# Reading a minibinder interface on ribosomal protein eL30

The target is eL30, a protein of the archaeal large ribosomal subunit. Its binding site consists mainly of one helix face, together with neighbouring loop and strand residues.

Target sequence: MDFEKAIEDAVQTGEVKIGSNETIETLENETAELVITANNCPIEIDQQITQLAIEKEIKVIELNTSNYELGALCGRPHSVAALSIVDPGKSRILGVQEITGEINE

Starting minibinder, 85 residues: NITEAEFLQAFKNIFREFMIELYAAKKNPGLSKKEFKKEADKINEKYKKAALEALTKVEKSEEVLTLYNWVVNYIDKFTEEYKAQ

Backbone model:
Amino acid sequence: MDFEKAIEDAVQTGEVKIGSNETIETLENETAELVITANNCPIEIDQQITQLAIEKEIKVIELNTSNYELGALCGRPHSVAALSIVDPGKSRILGVQEITGEINE
Amino acid sequence: NITEAEFLQAFKNIFREFMIELYAAKKNPGLSKKEFKKEADKINEKYKKAALEALTKVEKSEEVLTLYNWVVNYIDKFTEEYKAQ
């Protein structure tokens, strides 16, 4: 499964919170099902997301895509360093780790 | 030698693995508070050593040194926060 397609599907059919602040908020209030980060997410933000996600037992996937490319996948004219999947909708994004054998729950 | 991009990724991985191990130790009901503090110190030293080893493999710049110091500071910060709980 193509991660990029799965993200686009979640944005179109589900509930996705876009942006670092929005992502952190969904970790703090535990509504996030999955967090996705760009490969150039600033380390300060990446570390905060990592710490919260581990303590809340929420999975984080780092893509090998830039924040510019991740923004484009979300249909945004701006860079996106992080986003969270609150509701995958019709996307199979939550099942992708089963294919790789990594389940972070 | 590794590239700066590989160094950055190594530091992200080091911090993630550190937090996983520290959190798991904190939640381990088989450890007393005193035993957890000793285990947290061991985990702290393990991951600071890993960070230093990664630093020795990359061409040093101000950016690289800043990243190294930041990861070490976070490792120390969370070690002490968990020990204080």

The target helix offers nonpolar surface at Ile43, Thr50 and Ile54, among polar Gln47 and Gln51 and acidic Glu44, Asp46 and Glu55. Target Glu57, Glu62 and the stretch from Thr37 to Cys41 complete the site, which the binder meets with its first and third helices.

All structures and outcomes here are computed predictions, not measurements. Each candidate is made from the running best and compared with it.

## 1. Phe78Val

With Phe78Val, predicted affinity improves greatly over the starting design. The phenylalanine, on binder helix 3, rests against target Gln51, which valine hardly reaches. Meanwhile, binder Tyr74 gains a hydrogen bond to that glutamine, and binder Val71 meets target Ile43. Removing the bulky ring plausibly lets the helix settle better. This candidate becomes the running best.

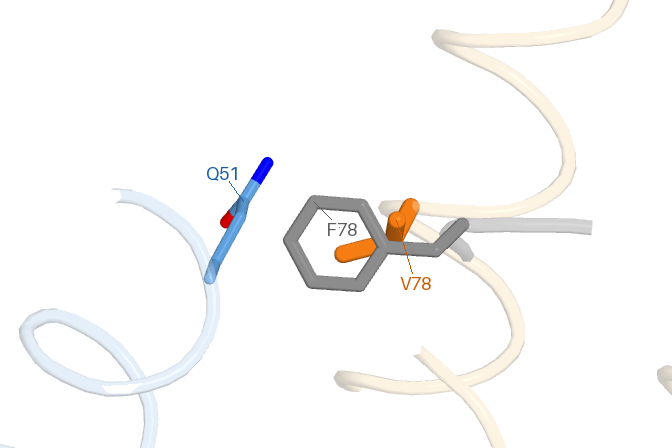
Phe78Val beside target Gln51, with the old side chain in gray, the new one in orange and the target residue in blue. The close-ups each come from a single predicted structure, whose polar contacts are dashed; the description keeps to bonds found in a majority of the models.

## 2. Lys27Arg

If the binder carries Lys27Arg, it is predicted to bind about as strongly. The lysine, on helix 1, forms a salt bridge with target Glu57, whereas arginine only grazes it. Binder Val71 also loses contact with target Ile43. The salt bridge appears dispensable, and the running best is unchanged.

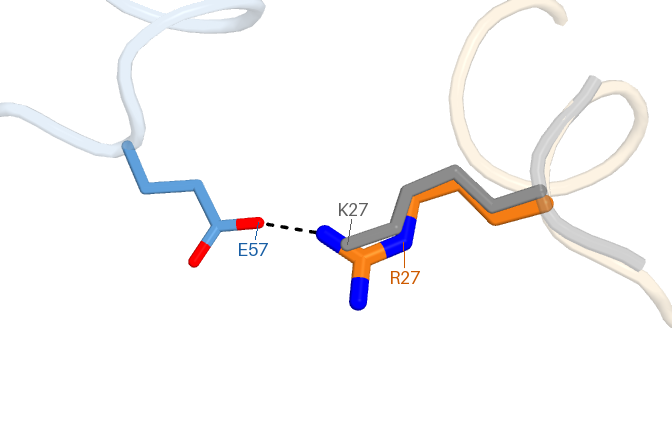
Lys27Arg beside target Glu57.

## 3. Glu81Phe

For the Glu81Phe variant, the computed strength of binding shrinks. The glutamate, on helix 3, just brushes target Gln51. Phenylalanine finds no lasting partner, and binder Trp70 loses its packing against target Ile43. A hydrophobic ring probably offers little where nothing buries it. Glu81 stays.

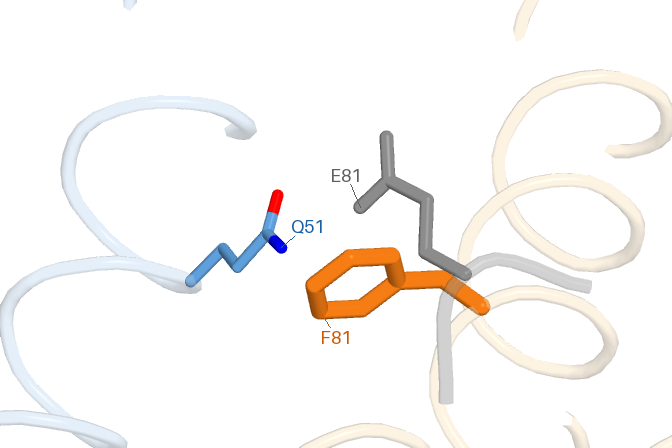
Glu81Phe beside target Gln51.

## 4. Met19Asn

Once Met19Asn is made, binding is expected to fall sharply relative to the running best. Both side chains reach from helix 1 to target Gln51 and Ile54, so their partners alone do not explain the drop, although binder Val71 loses target Ile43. A likely reason is that flexible, nonpolar methionine covers the isoleucine better than a short polar amide can. Met19 stays.

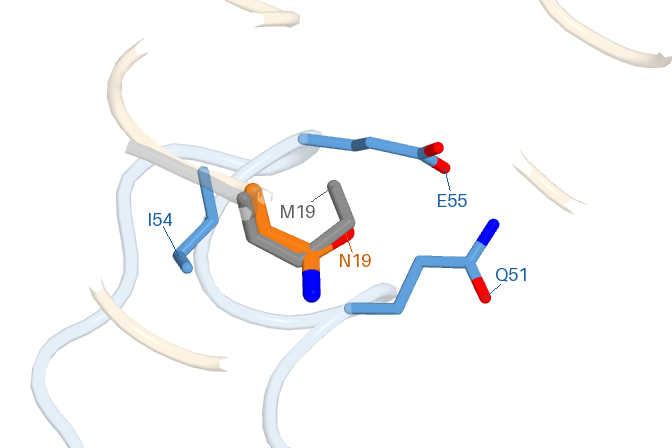
Met19Asn with target Gln51, Ile54 and Glu55.

## 5. Arg16Met and Val78His

Together, Arg16Met and Val78His leave the design a much weaker binder in the prediction. On helix 1, methionine keeps the arginine's contact with target Thr50. On helix 3, histidine presses against target Gln51, which valine scarcely touches. Losing positive charge near an acidic surface could hurt, as could restoring a ring at position 78, but the effects cannot be separated. Neither swap is kept.

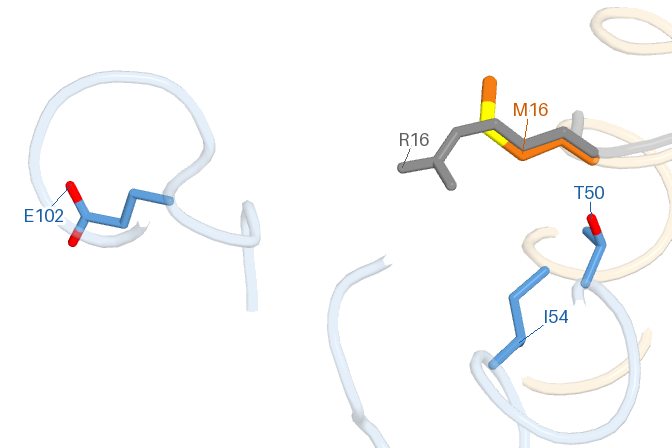
Arg16Met with target Thr50, Ile54 and Glu102.

## 6. Arg16Lys and Tyr82Gln

With Arg16Lys and Tyr82Gln, predicted affinity is greatly diminished. Lysine preserves the positive charge and the contact with target Thr50. On helix 3, glutamine gives up the tyrosine's hydrogen bond to target Glu55, while binder Tyr23 trades a hydrogen bond to target Glu57 for one to Glu55. Glutamine may lack the necessary reach, though either swap could be responsible. Both are dropped.

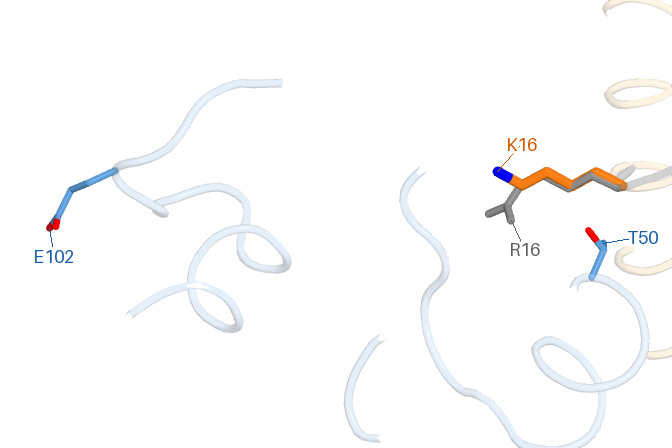
Arg16Lys with target Thr50 and Glu102.

## 7. Tyr23Ile

If the binder carries Tyr23Ile, it is predicted to bind less strongly. Isoleucine, on helix 1, still lies against target Ile54 and Glu55, but cannot reproduce tyrosine's hydrogen bonds to Glu57 and the Glu55 backbone. Farther away, binder Gln9, Lys12 and Val71 also lose contacts. This end of the site seems to suit a residue that both packs and donates a hydrogen bond. Tyr23 stays.

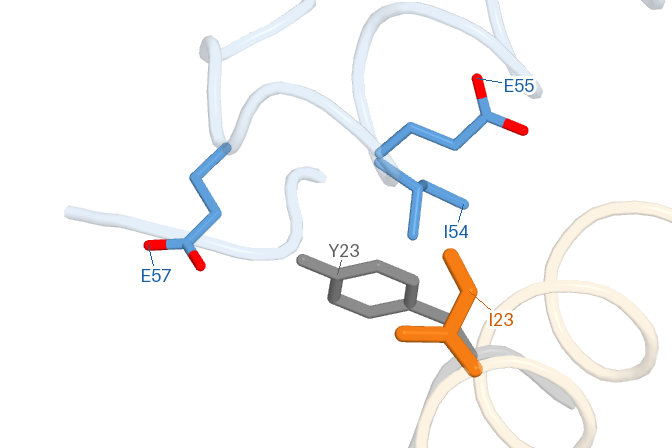
Tyr23Ile with target Ile54, Glu55 and Glu57.

## 8. Trp70Ile

Once Trp70Ile is made, binding is expected to increase. Isoleucine, on helix 3, retains the packing against target Ile43 and Glu44 but gives up tryptophan's hydrogen bond to Gln47. Binder Val78 now settles against target Gln51, while binder Gln9 loses its bond to target Glu62. A compact hydrophobic fit may be worth more here than the lost bonds. This candidate becomes the running best.

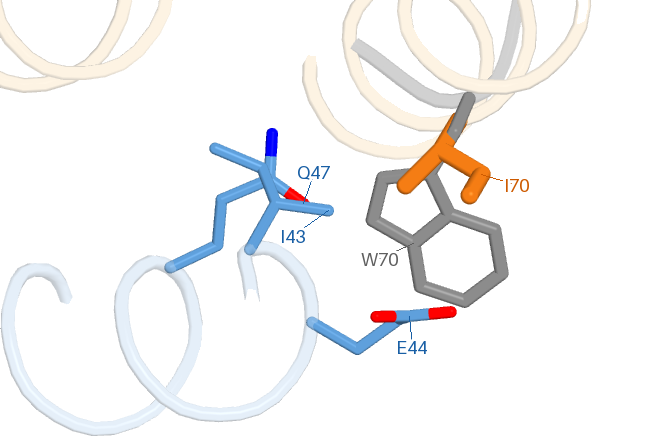
Trp70Ile with target Ile43, Glu44 and Gln47.

## 9. Ile70Tyr and Val78Asn

For the variant with Ile70Tyr and Val78Asn, modelled binding strength shrinks greatly. Tyrosine adds packing and a hydrogen bond to target Gln47, and asparagine bonds to target Gln51. However, binder Glu81 loses the bond it makes to Gln51 in the running best, and binder Val71 loses target Ile43. New hydrogen bonds must repay the cost of displacing water, which these may fail to do. Neither swap is carried forward.

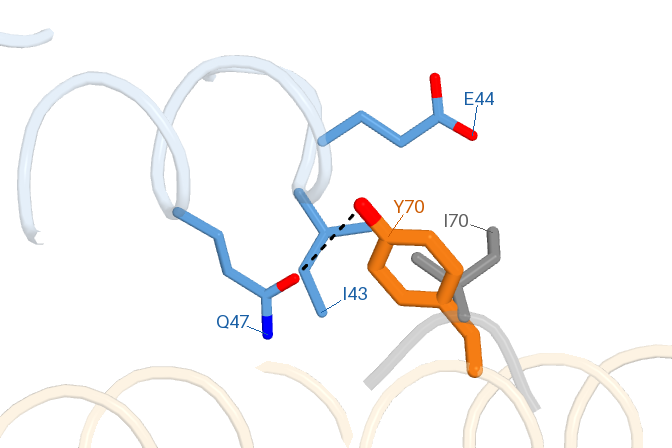
Ile70Tyr with target Ile43, Glu44 and Gln47.

## 10. Thr66Arg

Thr66Arg leaves the design about an equally good binder, as computed. The threonine, on helix 3, has no consistent target partner, while arginine reaches target Glu44 in a salt bridge. Binder Lys12 loses contact with target Ile43. The changes may cancel, or water may screen the new charge pair. The running best stands.

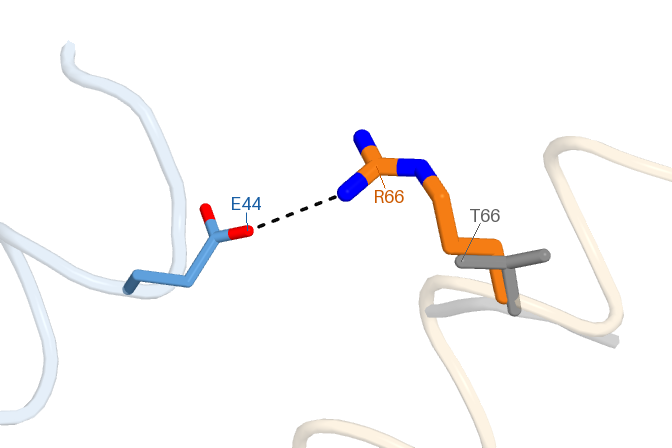
Thr66Arg beside target Glu44.

## 11. Ile20Tyr and Glu81Gln

With Ile20Tyr and Glu81Gln, predicted affinity is roughly retained. On helix 1, tyrosine turns a glancing contact with target Ile54 into fuller packing. Glutamine keeps the glutamate's hydrogen bond to target Gln51, so that bond apparently needs no charge. Binder Gln9 also regains its bond to target Glu62. The added contacts bring no clear benefit, and neither swap is adopted.

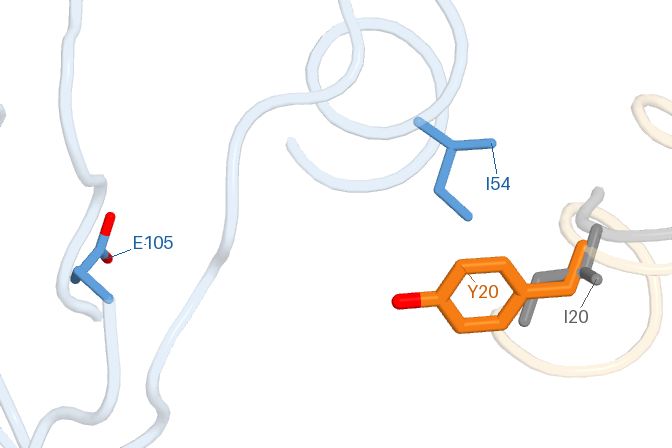
Ile20Tyr with target Ile54 and Glu105.

## 12. Phe11Leu and Lys12Arg

If the binder carries Phe11Leu and Lys12Arg, both on helix 1, it is predicted to bind more strongly. Leucine brushes target Ile43, where phenylalanine has no steady contact. The lysine lies against target Ile43 and Asp46 and bonds to the Asn39 backbone. Arginine keeps that bond, adds others to target Thr37 and the Ala38 backbone, forms a salt bridge with Asp46 and rests against Glu62.

Target Glu62 also gains a hydrogen bond from binder Gln9 and a salt bridge with binder Arg16. Arginine's broad, donor-rich guanidinium group plausibly suits this oxygen-lined region, though leucine may contribute too. Both swaps join the running best.

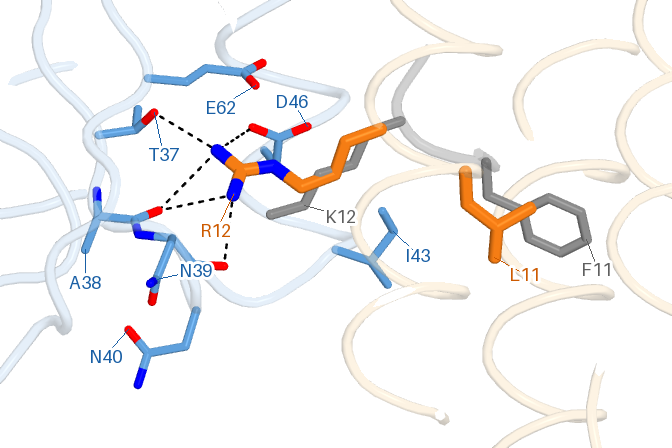
Lys12Arg and Phe11Leu with target Thr37, Ala38, Asn39, Asn40, Ile43, Asp46 and Glu62.

## 13. Tyr23Phe and Val78Asp

For the variant with Tyr23Phe and Val78Asp, computed binding strength falls steeply. Phenylalanine still covers target Ile54 and Glu55 but lacks the hydroxyl that bonds to Glu57. Aspartate bonds to target Gln51, while binder Tyr74 loses its own bond there and binder Tyr82 stops packing against target Glu55. The missing hydroxyl, the added charge facing an acidic target, or both could explain this. Neither swap is kept.

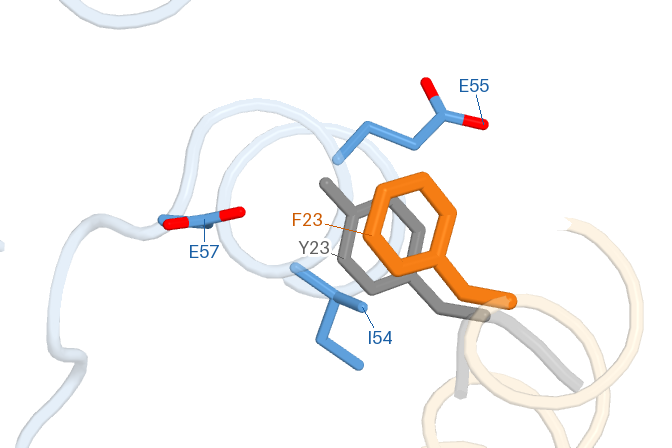
Tyr23Phe with target Ile54, Glu55 and Glu57.

## 14. Phe15Ser

Once Phe15Ser is made, binding is expected to decrease. The ring, on helix 1, lies across target Gln47 and Thr50, whereas serine offers only a hydrogen bond to Gln47. Binder Arg12 picks up target Ile43 but loses its bonds to Thr37 and Ala38 and its salt bridge with Asp46. The ring may therefore both cover surface and support the neighbouring polar network. Phe15 stays.

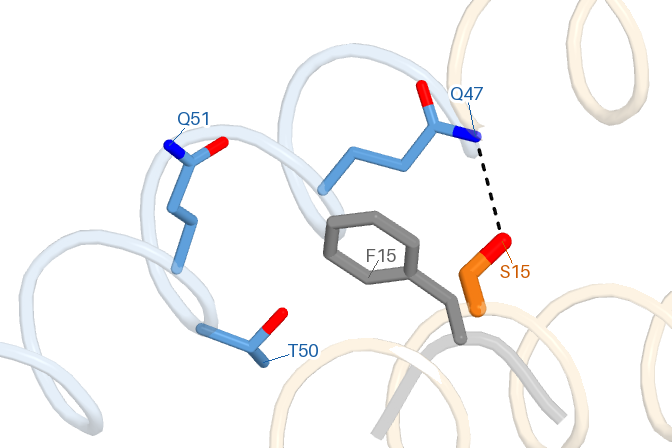
Phe15Ser with target Gln47, Thr50 and Gln51.

## 15. Arg16Gly

Arg16Gly leaves the design a far weaker binder in the prediction. The arginine lies against target Thr50 and pairs with target Glu62. The variant cannot be placed reliably on the target, so its contacts are unknown. Glycine has no side chain to supply either interaction, and its flexibility may also destabilize helix 1. Arg16 stays.

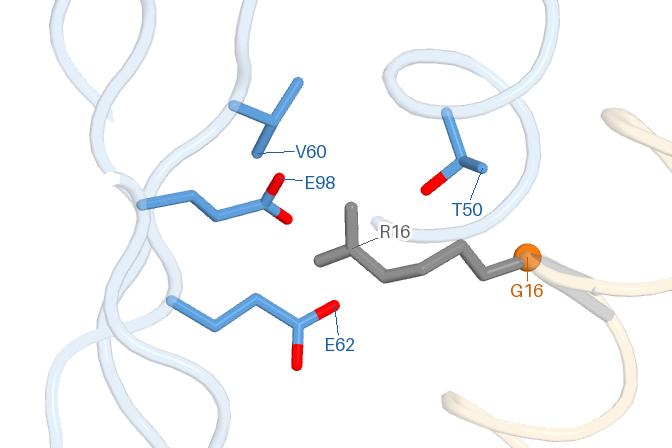
Arg16Gly, laid onto the earlier design's pose, with target Thr50, Val60, Glu62 and Glu98.

## 16. Phe15Arg and Arg16Thr

With Phe15Arg and Arg16Thr, predicted affinity is greatly diminished. The new arginine pairs with target Asp46 and touches Gln47, but gives up Thr50. Threonine keeps position 16 against target Thr50 without the salt bridge to Glu62. Binder Leu8 loses target Ile43, and binder Arg12 loses its bond to target Thr37 and its packing on Asp46. The relocated charge may compete with Arg12, although neither swap is tested alone. Both are dropped.

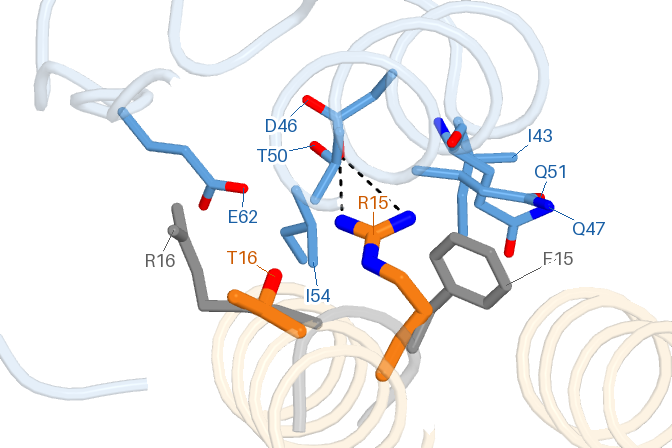
Phe15Arg and Arg16Thr with target Ile43, Asp46, Gln47, Thr50, Gln51, Ile54 and Glu62.

## The resulting design

The overall best is candidate 12, which carries Phe11Leu, Lys12Arg, Trp70Ile and Phe78Val. It is predicted to bind far better than the start, and its interface is modelled with confidence.

Final sequence: NITEAEFLQALRNIFREFMIELYAAKKNPGLSKKEFKKEADKINEKYKKAALEALTKVEKSEEVLTLYNIVVNYIDKVTEEYKAQ

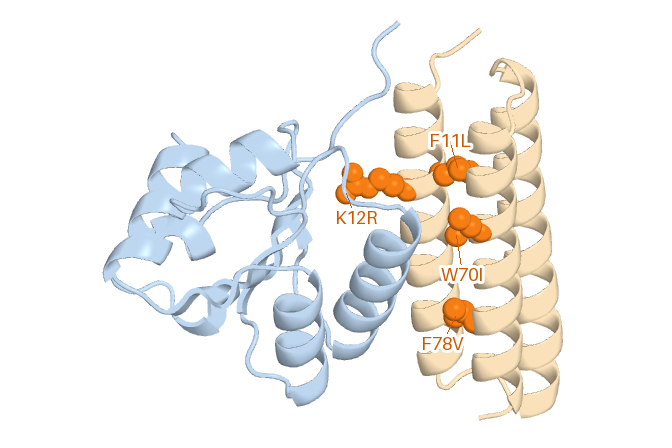
The whole final complex, with the target in pale blue, the binder in pale orange and side chains that differ from the start as orange spheres.

## What this target wants from a binder

On binder helix 1, the predictions favor a nonpolar centre, with Phe15 and Met19 covering the target from Gln47 to Ile54. To one side they favor arginines at positions 12 and 16, facing target Asp46, Glu62 and the nearby loop backbone, although the gain with Arg12 is shared with Leu11. To the other side they favor Tyr23, whose ring packs while its hydroxyl reaches target Glu57.

On binder helix 3, they favor compact hydrophobic residues at positions 70 and 78. Binder Ile70 joins Leu8, Leu67 and Val71 around target Ile43, while binder Tyr74, Glu81 and Tyr82 supply hydrogen bonds to target Gln51 and Glu55.

The predictions argue against small polar residues at binder positions 15 and 19, glycine at 16, and phenylalanine at 78 or 81. Polar residues at 78 also look unfavorable, though each comes with a second swap. An extra hydrogen bond or salt bridge is no guarantee of stronger predicted binding, especially when it disturbs contacts already in place.